# Designing an antibody against a Shewanellaceae transcriptional antiterminator

A histidine stands at the end of a strand in this binding site, just before a polar loop. It belongs to our target, a transcriptional antiterminator from Shewanellaceae, possibly represented here by a single domain.

Target sequence: MMTPYQPISCSLYDQIELACIKGKTIKIELLDGSEITAVPKTTETHSDKNEYLVLTNAEQEVSIRLDLIAMLHFCL

Starting antibody Fv: VH: EVQLVESGAEVKKPGSSVKVSCKASGGNFRLSLMTWVRQAPGQGLEWVGGFDIILDMINYAQKFQGRVTITADESTSTAYMELTSLTSEDTAVYYCARMPGPVIFSDNPWGQGTLVTVSS VL: DIQLTQSPSSLSASVGDRVTITCQASQDIDAYLNWYQQKPGKAPNLLIYDVSKLQTGVPSRFRGSGSGTDFTFTISSLQPEDIATYYCQQNYDYPITFGQGTRLEIK

Structure prediction before any mutation:
Amino acid sequence: MMTPYQPISCSLYDQIELACIKGKTIKIELLDGSEITAVPKTTETHSDKNEYLVLTNAEQEVSIRLDLIAMLHFCL
Amino acid sequence: EVQLVESGAEVKKPGSSVKVSCKASGGNFRLSLMTWVRQAPGQGLEWVGGFDIILDMINYAQKFQGRVTITADESTSTAYMELTSLTSEDTAVYYCARMPGPVIFSDNPWGQGTLVTVSS
Amino acid sequence: DIQLTQSPSSLSASVGDRVTITCQASQDIDAYLNWYQQKPGKAPNLLIYDVSKLQTGVPSRFRGSGSGTDFTFTISSLQPEDIATYYCQQNYDYPITFGQGTRLEIK
């Protein structure tokens, strides 16, 4: 199910990079309102030329395409 | 780790309807139930429909449009696929699955499959 | 609709052999191609996503490559447990489609 990549704001990109640097558990709100609580690790460019945020949640690794991210919550 | 458990096999008459359930355990439910795929006996895999998280909508393969409905109940972590106006050509194993997309998990589970047999 | 054509439709090989399966798309699908393994009587299982990335827990003998319209799946040293039907699958555009499958047997 492919949806064309949309550029994200510089502000959101900076927050994502900061979250990876801090490396603490955060809450990530997606465009559909769903949420993931995980530790951000890094960004990666995949074969599709799009950027993904790599997270860990317990023993599971999750990659989320950056344009799916609506908001980061740095609490807790 | 997410597990997907589907409802049991069903035998249906032509013209009737079937509703297959898929219960997720573990992980985020909404992100776990992305698509439905079927496989007729001895045949390959055919996409029925699924959730597009970016558009926040359900897409259906055109051949099923108008007679398939995919729904979810977050309170029970269960997704449903209902197919109406059944014919013998709808005899297949129906799978729910998490498949790679804009969100990619380290596990991508499939349900065990639900055999739906349509016969007179 | 994007058609995926696998070659060969079936093959037999010996344990230890290198096995190669190809998938050709009817249009450029960039790198939006995945590979699944389906053992008899079981649900499909994701092996490779985004052309070449191994799903967690998948042995390194499985590899994928390609881009655009031509994609290749390789088992570097065939094992007895690799008896299965293999499918390529694209998620470049709706509807999601699968190749017709390649049945792999051990001689």

Antibody residues carry H: for heavy chain or L: for light, numbered sequentially along each chain; target residues have no prefix. Every structure and binding outcome here is computed, and none is measured. Each round tests replacements against the incumbent, the best design so far.

## Round 1: L:Ala31 to Gly

Problem: L:Ala31, in CDR-L1, rests against Ser47. What happens when Gly removes its methyl group?

Solution: The variant ranks higher and becomes the incumbent. Gly only grazes Ser47, but L:Asp50 now packs against His46 and Ser47 and hydrogen-bonds to the Ser47 backbone. Removing the methyl probably lets this loop settle closer.

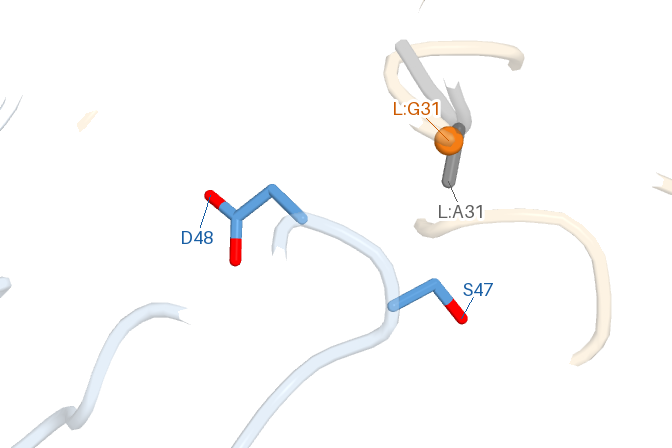
L:Ala31 to Gly beside Ser47 and Asp48, with the old side chain gray, the new residue orange and target residues blue. In every panel, a dashed line is a polar contact in that particular model; the description keeps to bonds found in a majority of the models.

## Round 2: L:Lys53 to Arg

Problem: L:Lys53, in CDR-L2, lies against His46. How does Arg, also positive, compare?

Solution: Predicted binding is about the same, so the incumbent stays. Arg retains His46, forms a salt bridge with Glu44 and hydrogen-bonds to the Thr45 backbone. Losses elsewhere may offset this: H:Val103 leaves Ile64, and L:Tyr32 loses its hydrogen bond to Asp48.

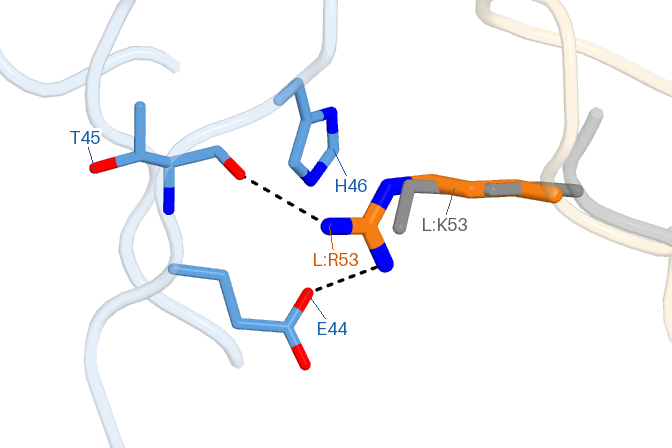
L:Lys53 to Arg beside Glu44, Thr45 and His46.

## Round 3: H:Phe105 to Val

Problem: H:Phe105, in CDR-H3, leans on Val62. What does the smaller Val do?

Solution: It is predicted to weaken binding greatly and is dropped. Val touches Gln60 instead, and probably lacks the reach to cover hydrophobic Val62.

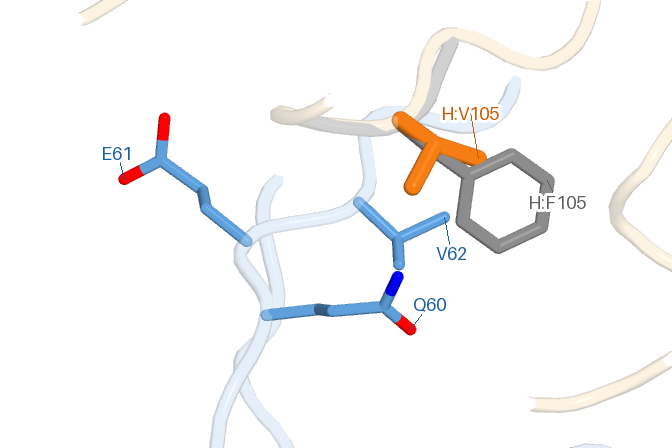
H:Phe105 to Val beside Gln60, Glu61 and Val62.

## Round 4: L:Asp50 to Val

Problem: L:Asp50, in CDR-L2, touches His46 and hydrogen-bonds with Ser47. How does nonpolar Val fare?

Solution: It underperforms badly in silico, so Asp stays. Val packs against both residues, and L:Val51 reaches Ser47, but the hydrogen bonds vanish, as does that from L:Tyr32 to Asp48. Packing alone apparently cannot satisfy this polar loop.

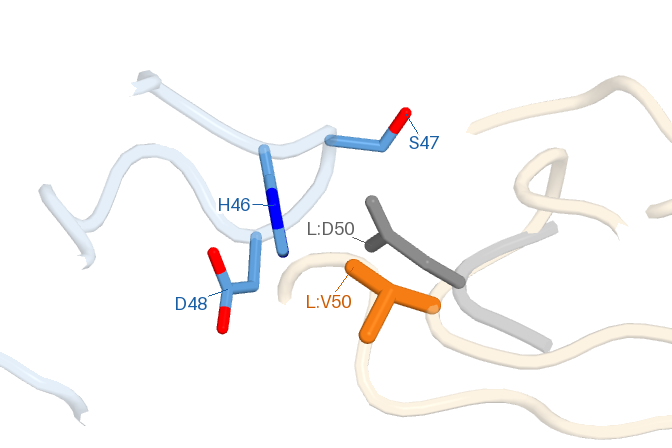
L:Asp50 to Val beside His46, Ser47 and Asp48.

## Round 5: H:Arg30 to Glu

Problem: H:Arg30, in CDR-H1, forms a salt bridge with Asp32. What follows when Glu reverses its charge?

Solution: Predicted binding is weaker, and Arg remains. Glu merely brushes Glu35. H:Asn28 loses its hydrogen bond to the Glu35 backbone and H:Leu31 leaves Ile36, although L:Tyr32 gains a bond to Arg65. Repulsion from Asp32 and Glu35 is a plausible cause.

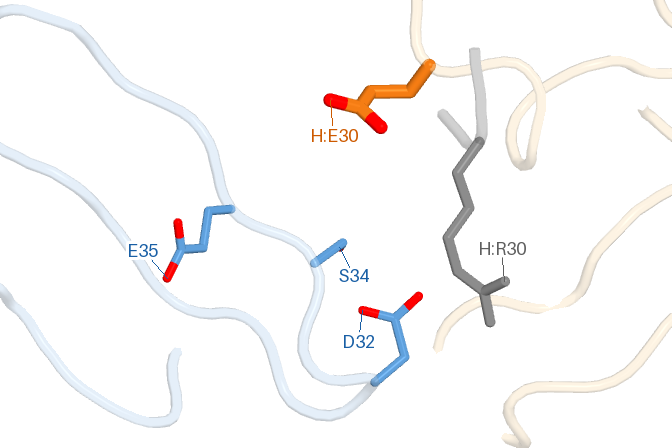
H:Arg30 to Glu beside Asp32, Ser34 and Glu35.

## Round 6: L:Asp93 to Glu

Problem: L:Asp93, in CDR-L3, touches Met1 and hydrogen-bonds to its backbone. Does lengthening it to Glu matter?

Solution: The replacement is predicted to be harmful and is discarded. Glu keeps the packing but loses the bond, perhaps by overreaching. Elsewhere, L:Asp30 gains a salt bridge with Lys49, while H:Asn28 loses its bond to Glu35.

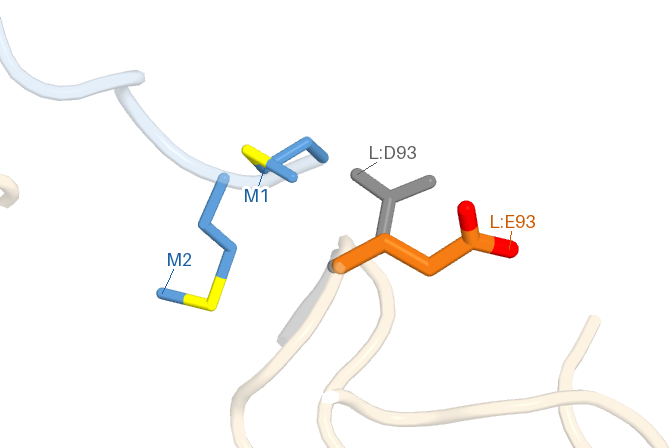
L:Asp93 to Glu beside Met1 and Met2.

## Round 7: H:Gly101 to Glu

Problem: H:Gly101, in CDR-H3, scarcely reaches Tyr52. What comes of putting Glu there?

Solution: The variant ranks far lower, so Gly stays. No reliable complex is predicted, leaving no contacts to interpret. The loop may need glycine's small size or flexibility.

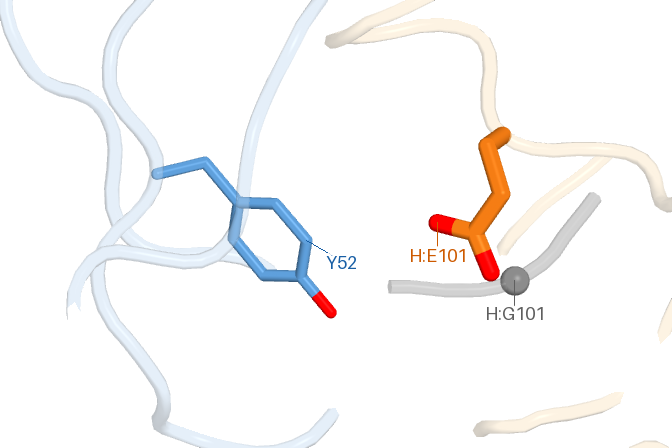
H:Gly101 to Glu near Tyr52, overlaid on the earlier design's pose.

## Round 8: H:Arg30 to Ser and L:Tyr32 to Lys

Problem: H:Arg30 pairs with Asp32. L:Tyr32, in CDR-L1, packs against Met1 and Asp48 and hydrogen-bonds to Asp48 and Asn50. What if they become Ser and Lys, respectively?

Solution: Predicted binding is much weaker, and neither is kept. The antibody cannot be placed with confidence. Losing the tyrosine's ring and hydroxyl could be costly, but this round cannot separate the replacements.

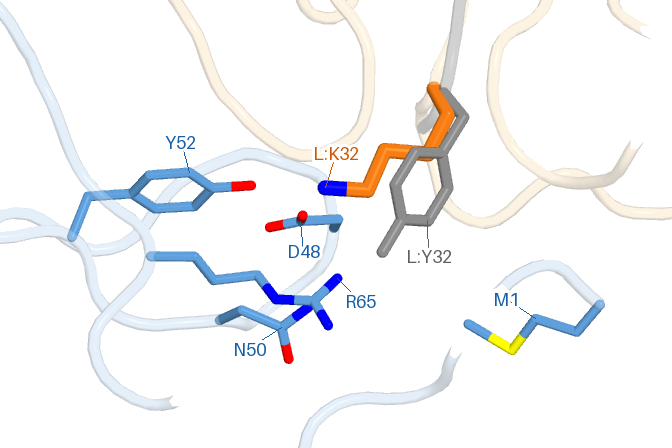
L:Tyr32 to Lys near Met1, Asp48 and Asn50, overlaid on the earlier design's pose.

## Round 9: H:Pro102 to Met

Problem: H:Pro102, in CDR-H3, hydrogen-bonds backbone to backbone with Arg65. How does flexible Met compare?

Solution: It ranks about level, and the incumbent stands. Met preserves that bond and packs against Met2, Arg65 and Leu68, while H:Ile53 reaches Leu30 and L:Tyr32 bonds to Arg65. Losing proline's rigidity may cancel these gains.

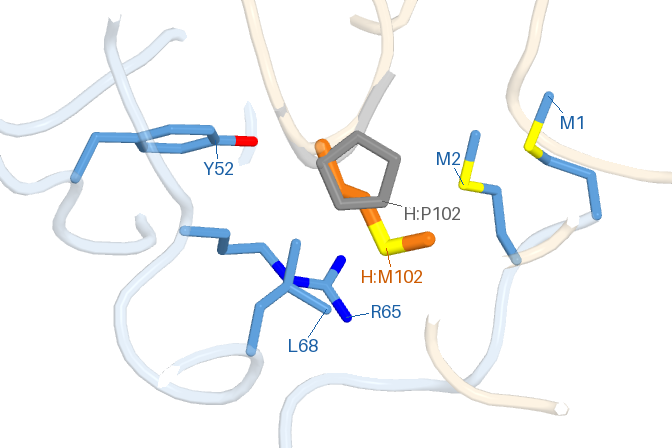
H:Pro102 to Met beside Met2, Arg65 and Leu68.

## Round 10: H:Asn28 to Leu and H:Ile58 to Thr

Problem: H:Asn28, in CDR-H1, hydrogen-bonds to the Glu35 backbone; H:Ile58, in CDR-H2, has no lasting target contact. What do Leu and Thr do in their respective places?

Solution: Together they are predicted to strengthen binding, and both enter the incumbent. Neither touches the target consistently, and H:Leu31 leaves Ile36. The contacts do not explain the gain, and neither replacement can be credited alone.

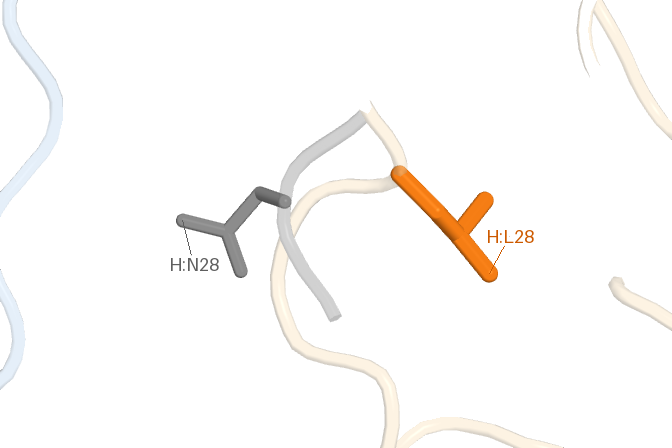
H:Asn28 to Leu, with the old binder overlaid on the new pose.

## Round 11: H:Val103 to Asp and L:Asp50 to Gln

Problem: H:Val103, in CDR-H3, sits against Ile64, while L:Asp50 engages His46 and Ser47. What happens with Asp at the former and Gln at the latter?

Solution: The pair underperforms severely in silico and is dropped. No dependable pose emerges. Charge beside hydrophobic Ile64, disrupted hydrogen bonding at Ser47, or both could be responsible.

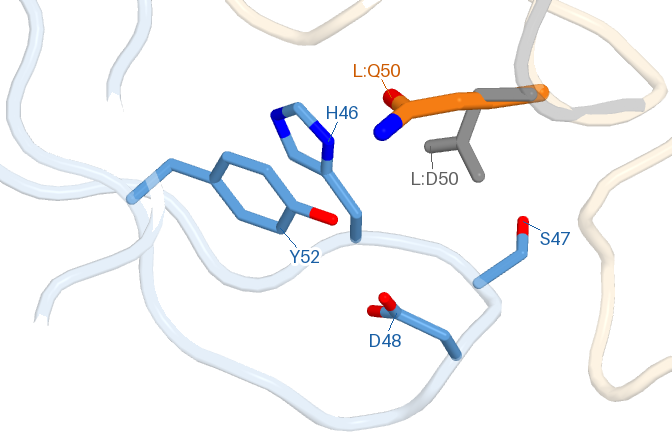
L:Asp50 to Gln near His46, Ser47 and Asp48, overlaid on the earlier design's pose.

## Round 12: H:Arg30 to Ser

Problem: H:Arg30 now hydrogen-bonds to Ser34 besides pairing with Asp32. What does Ser do on its own?

Solution: It is predicted to be harmless, without displacing the incumbent. Ser only skims Ser34, but neighbors may compensate: H:Ser32 hydrogen-bonds to Asp32, H:Phe51 packs against Asp32, and H:Ile54 meets the target's Leu31. The salt bridge looks dispensable, which implicates L:Tyr32 to Lys in round 8, although the background has since changed.

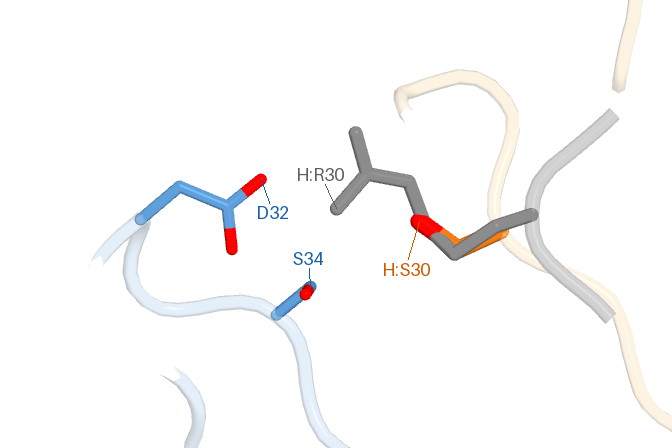
H:Arg30 to Ser beside Asp32 and Ser34.

## Round 13: H:Arg30 to Tyr and L:Asp30 to Tyr

Problem: H:Arg30 engages Asp32 and Ser34, while L:Asp30, in CDR-L1, grazes Ser47 and Asp48. What if both become Tyr?

Solution: The variant ranks lower and is set aside. H:Tyr30 packs against Glu35 and Ile36 and bonds to the Glu35 backbone; L:Tyr30 remains peripheral. L:Tyr92 and L:Asp93 lose hydrogen bonds to the backbone of Met2 and Met1, respectively, as packing there rearranges. That disturbance may explain the decline, but either replacement could cause it.

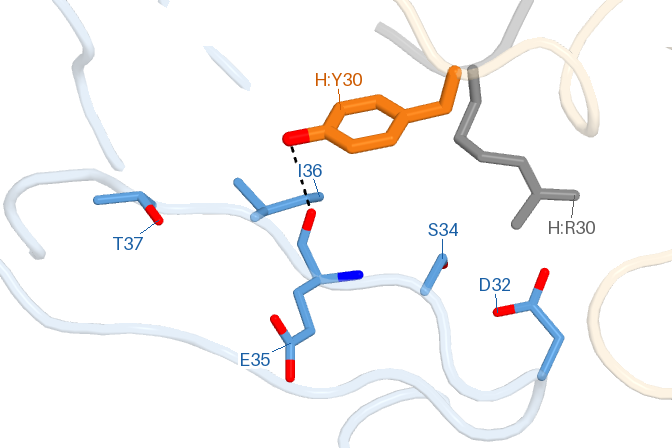
H:Arg30 to Tyr beside Asp32, Ser34, Glu35 and Ile36.

## Round 14: H:Leu55 to Ile

Problem: H:Leu55, in CDR-H2, lightly touches Thr3. Does the different branching of Ile matter?

Solution: Predicted binding hardly moves, so Leu stays. Ile touches Thr3 just as lightly, probably too little for shape to count.

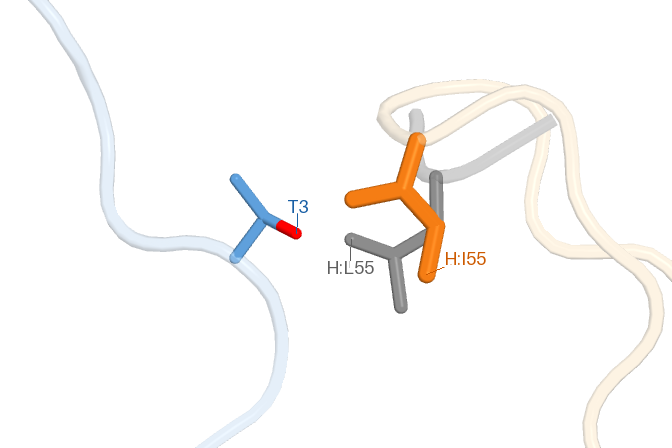
H:Leu55 to Ile beside Thr3.

## Round 15: H:Arg30 to His

Problem: H:Arg30 still holds Asp32 and Ser34. How does the shorter, mostly uncharged His fare?

Solution: The two rank about equally, and Arg remains. His loses the salt bridge but packs against Ser34 and hydrogen-bonds to it, again suggesting that positive charge is optional here.

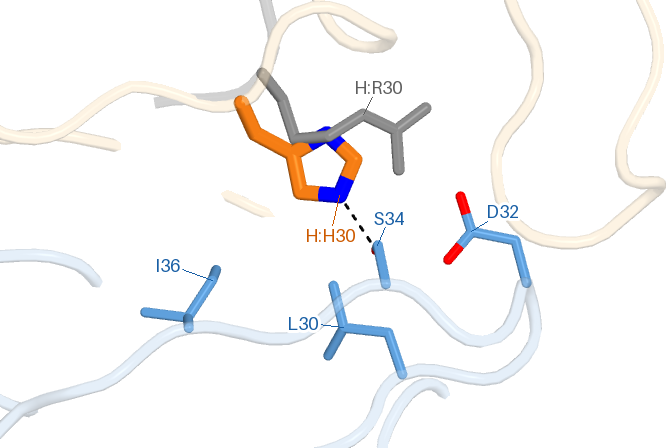
H:Arg30 to His beside Leu30, Asp32, Ser34 and Ile36.

## Round 16: H:Ile54 to Leu

Problem: H:Ile54, in CDR-H2, rests on Thr3 and Leu68. What does its isomer Leu do?

Solution: Leu outperforms Ile in silico and is kept. It packs against Leu30 instead, H:Leu31 regains Ile36, and H:Asp56 no longer sits near the like-charged Asp32. Better fit and less repulsion may outweigh the contacts lost between H:Ile53 and Leu68 and between L:Ile96 and Met2.

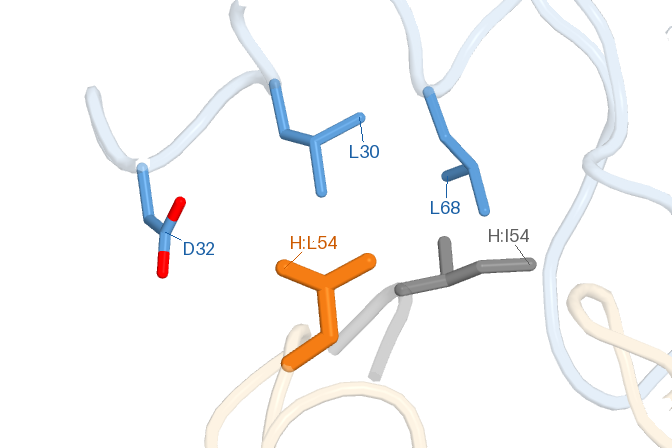
H:Ile54 to Leu near Leu30, Asp32 and Leu68, with the old binder overlaid on the new pose.

## The resulting design

The best design combines L:Ala31 to Gly, H:Asn28 to Leu, H:Ile58 to Thr and H:Ile54 to Leu. It ranks far higher than the start, and in its confidently predicted interface H:Leu28 now packs against Ile36 and Val62.

Final sequence: VH: EVQLVESGAEVKKPGSSVKVSCKASGGLFRLSLMTWVRQAPGQGLEWVGGFDILLDMTNYAQKFQGRVTITADESTSTAYMELTSLTSEDTAVYYCARMPGPVIFSDNPWGQGTLVTVSS VL: DIQLTQSPSSLSASVGDRVTITCQASQDIDGYLNWYQQKPGKAPNLLIYDVSKLQTGVPSRFRGSGSGTDFTFTISSLQPEDIATYYCQQNYDYPITFGQGTRLEIK

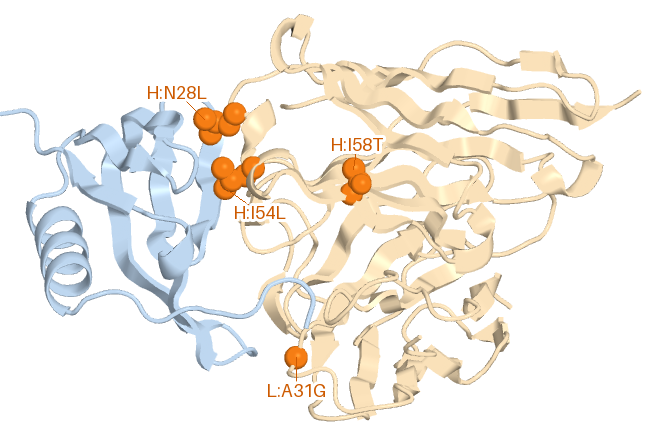
The whole final complex, with the target pale blue, the binder pale orange and side chains that differ from the start as orange spheres.

## What does this target want?

The predictions favor a CDR-H3 that pairs backbone to backbone with Arg65, Ser63 and Glu61, through H:Pro102, H:Ile104 and H:Ser106. Hydrophobic side chains accompany it: H:Val103 on Ile64, bulky H:Phe105 on Val62, and leucines at H:28, H:31 and H:54 around Ile36 and Leu30.

On the light chain, they favor tiny L:Gly31 and hydrogen-bonding L:Asp50 beside Ser47, short L:Asp93 at Met1, and probably aromatic L:Tyr32 at Asp48.

H:30 tolerates Arg, Ser or His. The predictions argue against Glu there or at H:101, shrinking H:Phe105, making L:Asp50 nonpolar and lengthening L:Asp93.